Tuning an antibody Fv against a Bacteroidota phage protein

The target, a phage protein from Bacteroidota (possibly one domain of it): MNIKLCYLYRDGANYKRYGKVVFENTSLLPLHKIGTAIIASLIEGEWFYAKKWNLPDLHFDKWDNEIDHDYHEYSGIEETEEQPTQGDISDFLKQISNEH

The starting Fv: VH: QVQLVQSGAEVKKPGSSVKVSCKASGGTLSNSLISWVRQAPGQGLEWMGWILPDLGFTNYAQKFQGRVIITADESSNTAYMELNSLKSEDTAVYYCAKHLILPKAYKKGSSFYLNVIWGQGTMVTVSS VL: DIVLTQTPLSLPVSLGDQASISCRSSQSFLPNYPPPHVHWYLQKPGQSPKLLIYKTSNRASGVPDRFSGSGSGTDFTLKISRVEAEDLGVYFCSQSGPNGRETFGAGTKLELK

Predicted structure:
Amino acid sequence: MNIKLCYLYRDGANYKRYGKVVFENTSLLPLHKIGTAIIASLIEGEWFYAKKWNLPDLHFDKWDNEIDHDYHEYSGIEETEEQPTQGDISDFLKQISNEH
Amino acid sequence: QVQLVQSGAEVKKPGSSVKVSCKASGGTLSNSLISWVRQAPGQGLEWMGWILPDLGFTNYAQKFQGRVIITADESSNTAYMELNSLKSEDTAVYYCAKHLILPKAYKKGSSFYLNVIWGQGTMVTVSS
Amino acid sequence: DIVLTQTPLSLPVSLGDQASISCRSSQSFLPNYPPPHVHWYLQKPGQSPKLLIYKTSNRASGVPDRFSGSGSGTDFTLKISRVEAEDLGVYFCSQSGPNGRETFGAGTKLELK
């Protein structure tokens, strides 16, 4: 089973855009270990920069300096049969654990 | 109740190494982040790094990069912090802290902070 | 890296006084960073630190309501409305950065005059 990671962008006016990506899980990591590692890498257990995590940017089409910012919110993970859109989950987890 | 029990006080010479243990009694290291924090006499708290025992991932403060090694042994529910090339400035009480992470239901940071447990501390004295 | 500046470093009080401890974060100098929170710990003599306030204003379980936290942006405050003997010790603010990196203030020693 592949791993679907769900996340969202929330602007300063509380409008939301939702997104997802799908990783392979060739090492067969348990879902709870994946979730624990992601949360450990979040800012205050909630936020991340999609650019630094190499995830698609969910900003609305027109940037507004009054309400837009660079960070996104983590929503969760689940097992999926959807086709991968990213690489392997273990490489991703290692990469985000080292981000600054 | 879960407790973190640390190894006993140590007296070391400059240039040597110390390895402090931190055992989770009445619980497990799974789903946890284990951090190490030190406190020099009369000084504040200084974060050294953490380990995620589930995957063996570590993250170190820049000041300690290259001198600190943090490890964990899930089979013994014990984390370790090794500090090499000791100097007198490394004289401090060394604490481990365990943060429970609830991956499926994490909507608030409250469980991460509310479910923190500190070890009793290990005094390490570095003297000539 | 985040720097937390606590003031004062020492706060002599009489029992029953109101006490106020300040923590200023360098994090607001990083544009496009999520709004920061601070957390407050009390370390009594001979003990490990214990959580008092998390996410700026939320009291941890069992913490009396004479403790309150407030602030936003760069400036955060811990207040004790009436100091009791059990409140003496060193108070630390802390802030988490990316990847669970944690920064502590230098501490404020609350002590009797």

At the starting site, VH lay against target helices at K33 to A40 and L93 to S97, while VL reached the strand residues E46 and W47 and loops around I43, D70 and H100. Numbering is sequential along each chain, and binder residues are marked VH or VL.

The structures and binding outcomes here are computational estimates, and none was measured. Each design was made from the best so far, the parent, and its replacements were kept only if predicted binding improved.

1. VH F57M/I101L changed two hydrophobic contacts: VH F57 rested on target L93, K94 and S97, and VH I101 on target T36, I39 and A40. This variant's predicted binding was far weaker than the parent's. No reliable pose emerged. Both replacements stayed nonpolar, so shape may have mattered at one or both positions.

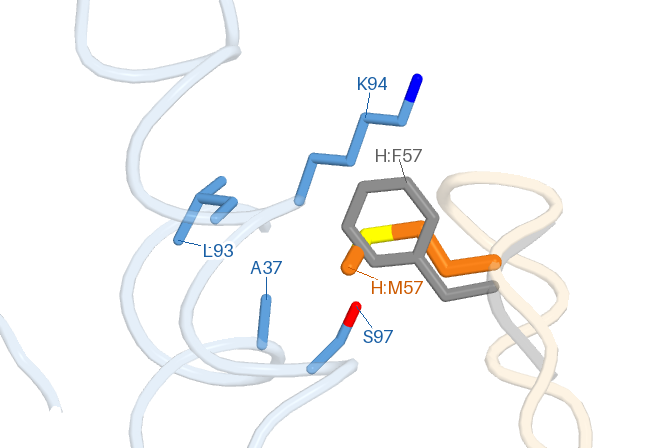
VH F57M beside target A37, L93, K94 and S97, with the old side chain gray, the new one orange and target residues blue. Here and below, any dashes link polar atoms that lie close in one sampled model; the description keeps to bonds found in a majority of the models.

2. VH Y113L and VL R101K replaced residues that only brushed target E44 and H100, respectively. The binder was now predicted to bind much less readily. Its placement was uncertain, and such faint contacts do not explain the drop. The lost aromatic ring may have supported CDR-H3.

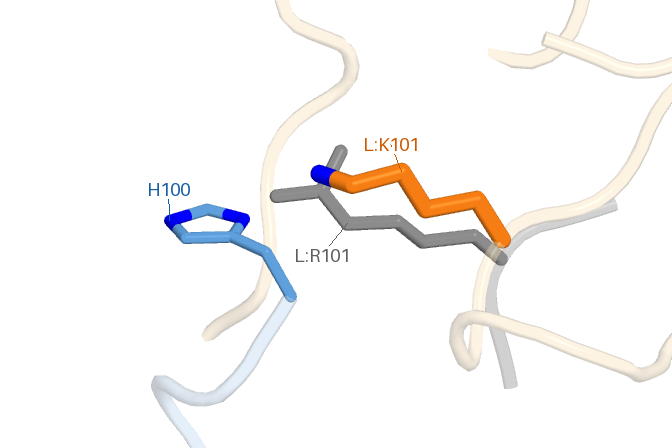
VL R101K beside target H100.

3. VH N31F/F57H replaced a hydrogen-bond partner of target T36 and the ring lying on target L93, K94 and S97. For predicted binding, the pair was very harmful, and no dependable pose remained. Phenylalanine cannot make that hydrogen bond, and histidine may be too polar for the patch around target L93.

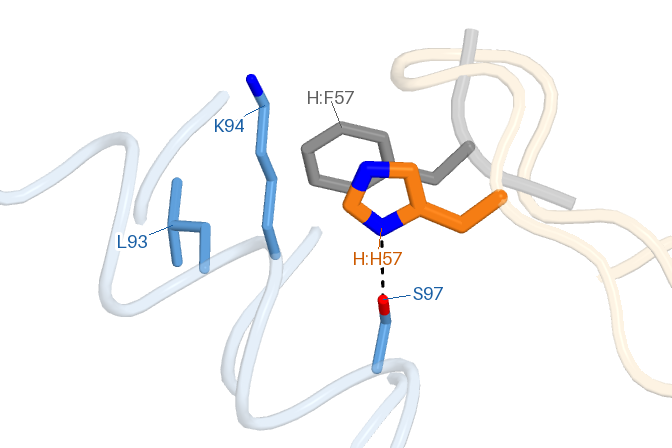
VH F57H beside target L93, K94 and S97.

4. VH L102R/Y113S altered CDR-H3 residues that grazed target I39 and E44, respectively. The mutant was expected to bind less avidly than the parent. The complex could not be modelled with confidence, but losing the ring at VH 113 was a possible cause shared with design 2.

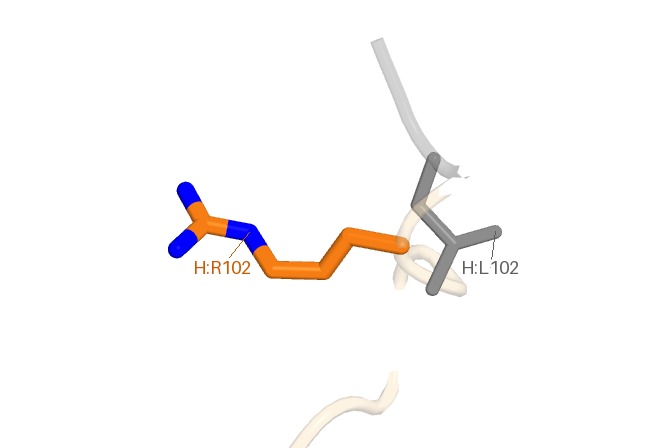
VH L102R, with the variant laid onto the earlier design's pose and no target residue close enough to draw.

5. VH L52V/I101V shortened the side chains resting on target A37 and on target T36, I39 and A40, respectively. The computed call was far worse, with no trustworthy pose. VH I101 had also changed in design 1, hinting that this helix face suits isoleucine's particular shape.

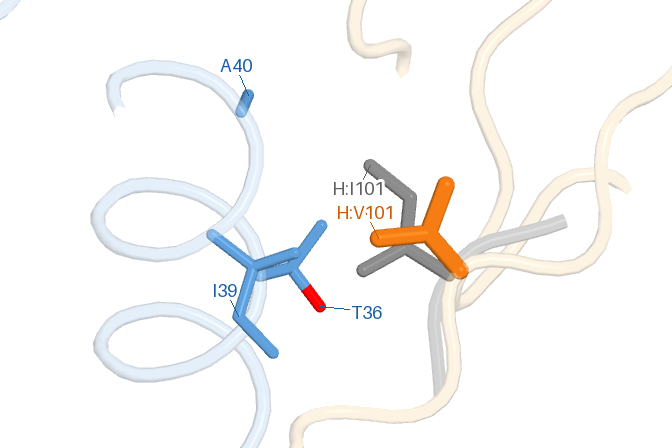
VH I101V beside target T36, I39 and A40.

6. VH S32N and VL N99H changed a serine that skimmed target T36 and an asparagine hydrogen-bonded to the backbone of target E99. The mutant was classed as reducing predicted affinity. No firm pose was found, though a bulkier histidine might not reproduce the amide's hydrogen-bond geometry.

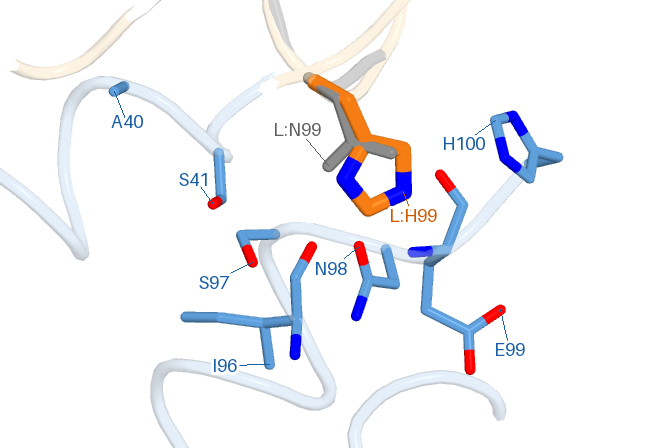
VL N99H among target A40, S41 and I96 to H100.

7. VH D54G/F57K replaced the residues against target K33 and target L93, K94 and S97, respectively. Binding was predicted to be far weaker than the parent's, and the pose was unresolved. Removing a negative charge near target K33 and adding a positive one near target K94 could each be unfavorable.

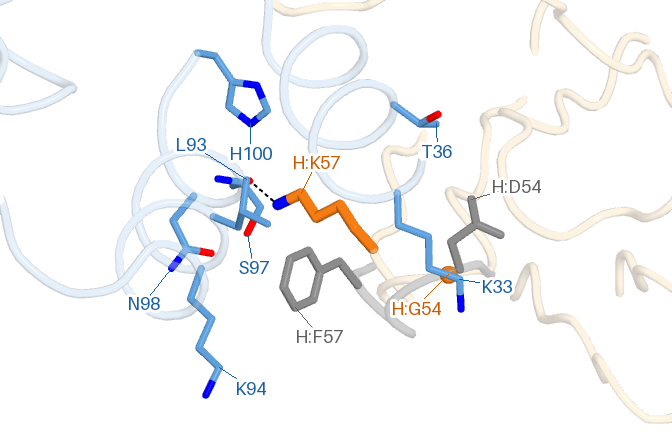
VH D54G/F57K with target K33, T36, L93, K94 and S97.

8. VH F57L/Y113F came with VL G100S. VH F57 lay on target L93, K94 and S97, VH Y113 brushed target E44, and VL G100 grazed target A40 and L42. The binder was now predicted to bind more readily and became the parent. VH L57 stayed on target K94 and S97, while VH F113 had no consistent contact. VL S100 hydrogen-bonded to the backbone of target A40, and VL N99 to that of target I96. VH K108 gained a salt bridge to target E73, though near the positive target R10. The added hydrogen bonds plausibly helped, but no replacement was tested alone.

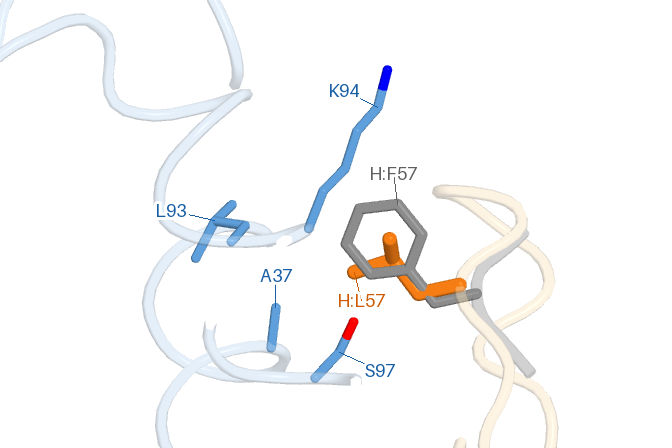
VH F57L beside target A37, L93, K94 and S97.

9. VH L52V/L102R changed a leucine on target A37 and another that now had no regular contact. For predicted binding, the pair was beneficial, and it was carried forward. VH V52 lightly touched target T36 and A40, and VH R102 grazed target I39. VL P31 gained target H69, while VL P98 lost target H100. These shifts do not explain the gain. Both replacements had appeared in poorer designs, so their earlier partners or the different parent probably mattered.

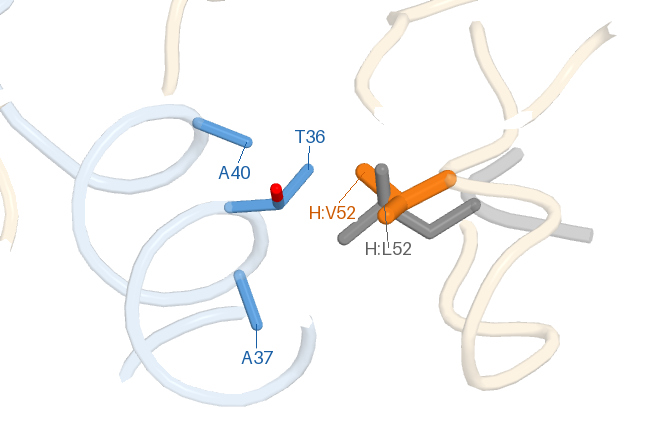
VH L52V beside target T36, A37 and A40.

10. VH K108S/F113G replaced a lysine whose backbone hydrogen-bonded to that of target S75 and a ring that brushed target E44. The mutant was expected to bind less avidly than the parent. Neither new residue held a contact. VH K104 reached target Y74, but VL N32 lost its hydrogen bond to target Y49. Glycine in place of the ring may have loosened CDR-H3.

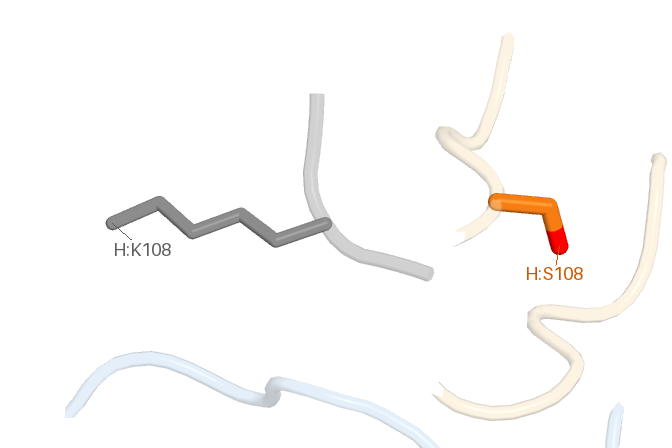
VH K108S, with the old binder laid onto the new pose and no target residue close enough to draw.

11. VH L33I/K108S changed a leucine on target A40 and, again, the lysine backbone-bonded to target S75. The computed call was better, making this the parent. VH I33 kept target A40, and VH S108 skimmed target Y74 to G76. VH W50, V52 and Y106 gained packing on target S97, A37 and I77, respectively, although VH L57 lost target S97 and VL P31 lost target H69. The loops may have seated better overall. The contrast with design 10 also pointed to VH F113G as the likelier problem there.

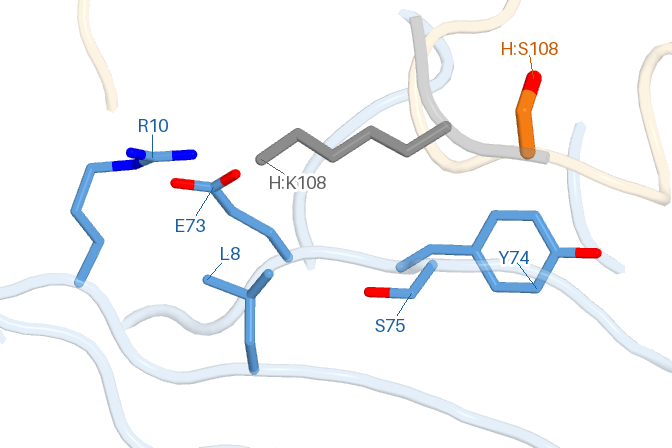
VH K108S with target L8, R10, E73, Y74 and S75.

12. VH D54N/F113M replaced the aspartate against target K33 and a ring with no persistent contact. The mutant was classed as sharply reducing predicted affinity. VH N54 still met target K33 and VH M113 held no contact, but the pose shifted. VH I101 lost target I39, VL S96 its packing on target E44, and VL N99 its backbone bond to target L42. Losing the charge, the ring or both may have unseated the binder.

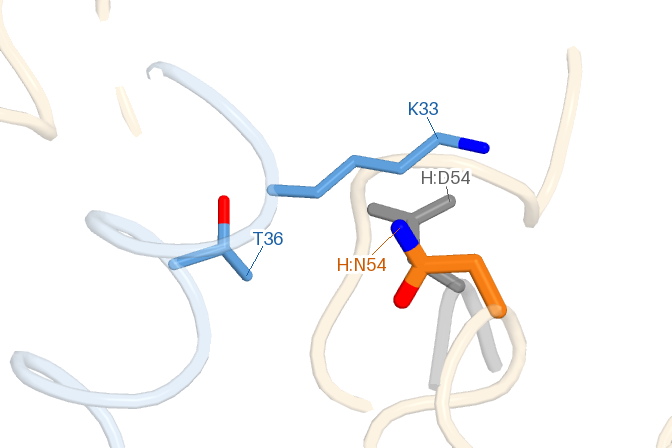
VH D54N beside target K33 and T36.

13. VH S30E/K104E/Y106I changed two residues without stable contacts and a tyrosine that lay on target L31, H32 and I77, its backbone hydrogen-bonded to target Y74 and I77. Predicted binding was on par with the parent's, so the parent stayed. VH I106 kept those bonds and packed against target H32, G35 and I77. VH E30 grazed target H32, VH E104 stayed free, and VH W50 lost target S97. Preserving the backbone bonds may have mattered more than keeping the ring.

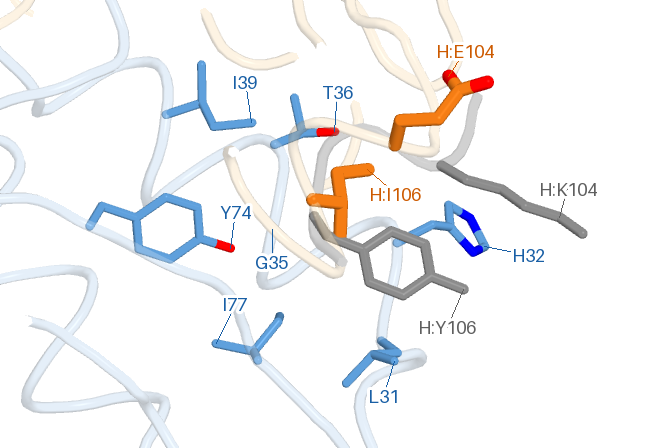
VH K104E/Y106I with target L31, H32, G35, Y74 and I77.

14. VH I33M/S111G replaced the isoleucine on target A40 and a serine that nestled against target I39 and G45, hydrogen-bonding to the latter's backbone. The binder was now predicted to bind less readily. VH M33 kept target A40, but VH G111 held no contact. VL K55 and N99 lost hydrogen bonds to the backbones of target E44 and L42. New CDR-H3 packing on target A40, E44 and E46 apparently could not make up for the lost bonds.

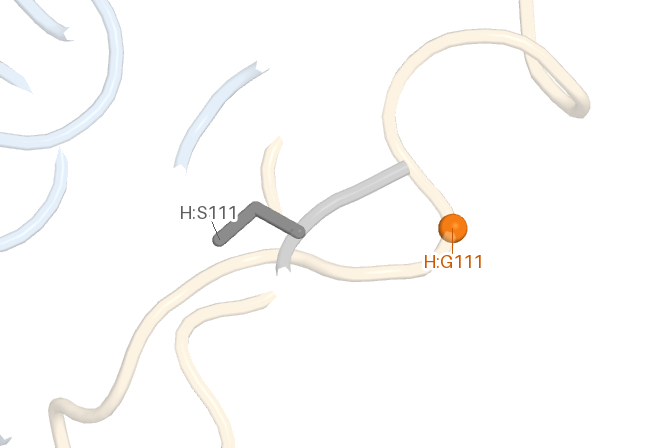
VH S111G, with the old binder laid onto the new pose and no target residue close enough to draw.

15. VH L55F/Y106F changed a leucine on target L29 and K33 and the tyrosine spanning target L31, H32, Y74 and I77. For predicted binding, the pair was harmful. VH F55 added target I34, A37 and L93, and VH K104 formed a salt bridge with target E46. However, VH F106 kept only target L31, and VL N32 lost target D70. Since isoleucine at VH 106 had managed without a hydroxyl, the bulkier VH F55 may have disturbed the fit.

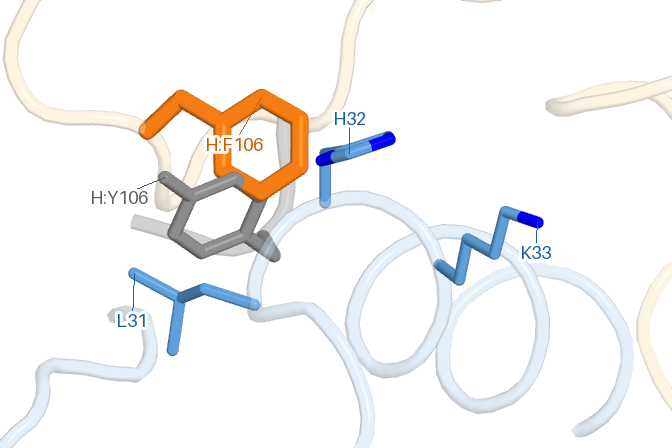
VH Y106F near target L31, H32 and K33, with the old binder laid onto the new pose.

16. VH D54P/L57I replaced the residues on target K33 and on target L93 and K94, respectively. The mutant was expected to bind far less avidly than the parent. VH P54 still met target K33, but VH I57 kept only target L93. VH W50 lost target S97, and VL N99 its packing on target E99. Proline removed the charge and, along with the branched isoleucine, may have strained CDR-H2.

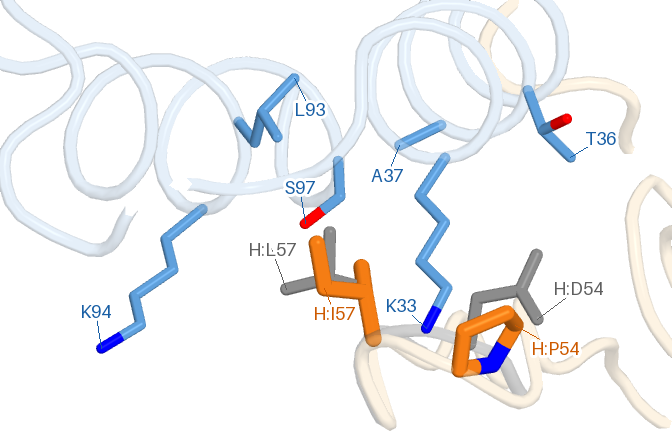
VH D54P/L57I with target K33, T36, A37, L93, K94 and S97.

17. VH N31K came with VL N32G/Y33I. VH N31 hydrogen-bonded to target T36, VL N32 to target Y49 and D70, and VL Y33 brushed target Y49 and Y71. The computed call was worse. VH K31 moved onto target H32, VL G32 made a backbone bond to target H69, and VL I33 rested on target Y71. VH L57 regained target S97, but VL P34, P35 and N99 lost packing on target I43, W47 and S41, respectively. Losing the asparagines' bonds and reshaping CDR-L1 probably outweighed the gains.

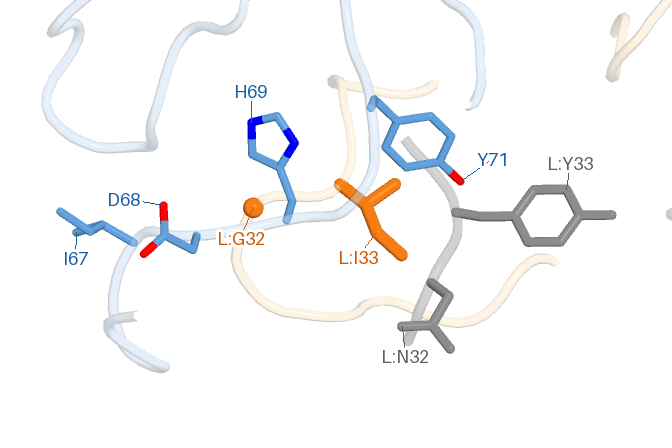
VL N32G/Y33I near target I67, D68, H69 and Y71, with the old binder laid onto the new pose.

Design 11 was the best overall, carrying VH L33I/L52V/F57L/L102R/K108S/Y113F and VL G100S. Its interface was confidently modelled, and its predicted binding was far better than the starting design's.

The final sequence: VH: QVQLVQSGAEVKKPGSSVKVSCKASGGTLSNSIISWVRQAPGQGLEWMGWIVPDLGLTNYAQKFQGRVIITADESSNTAYMELNSLKSEDTAVYYCAKHLIRPKAYKSGSSFFLNVIWGQGTMVTVSS VL: DIVLTQTPLSLPVSLGDQASISCRSSQSFLPNYPPPHVHWYLQKPGQSPKLLIYKTSNRASGVPDRFSGSGSGTDFTLKISRVEAEDLGVYFCSQSGPNSRETFGAGTKLELK

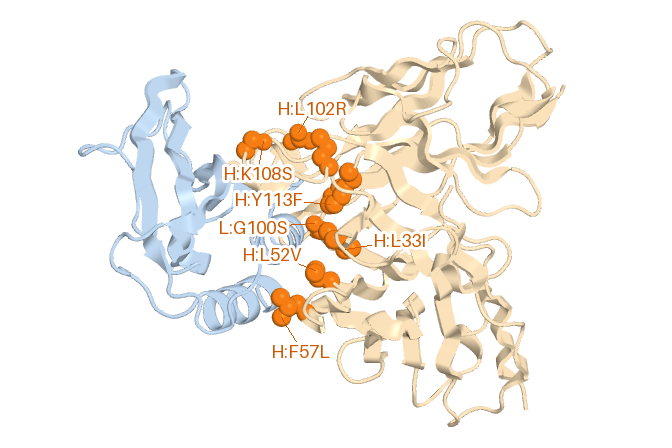
The final complex, with the target pale blue, the binder pale orange and side chains that differ from the start as orange spheres.

What does this target want? Because replacements always came in groups, each preference is an inference. On the helices, the predictions favor aliphatic side chains of the right shape: VH I33 and V52 over target T36 to A40, VH I101 on target I39, VH L55 on target L29 and K33, and VH L57 on target L93 and K94. They also favor aspartate at VH 54, beside target K33, and tyrosine or isoleucine at VH 106, with its backbone bonded to target Y74 and I77.

Elsewhere, the predictions favor small polar side chains that make hydrogen bonds, often to the target's backbone: VH N31 to target T36, VH S111 to target G45, VL N32 to target D70, VL N99 to target I96 and S97, and VL S100 to target A40. The best model also kept VL P34 and P35 against target W47 and Y71, and the salt bridge from VL K55 to target E46.

The predictions argue against replacing VH D54 or I101, putting polar or positive residues at VH 57, and trading the hydrogen-bonding residues for glycine or bulkier groups. They also favor keeping an aromatic ring at VH 113: it scarcely met the target, yet every design without it fared worse.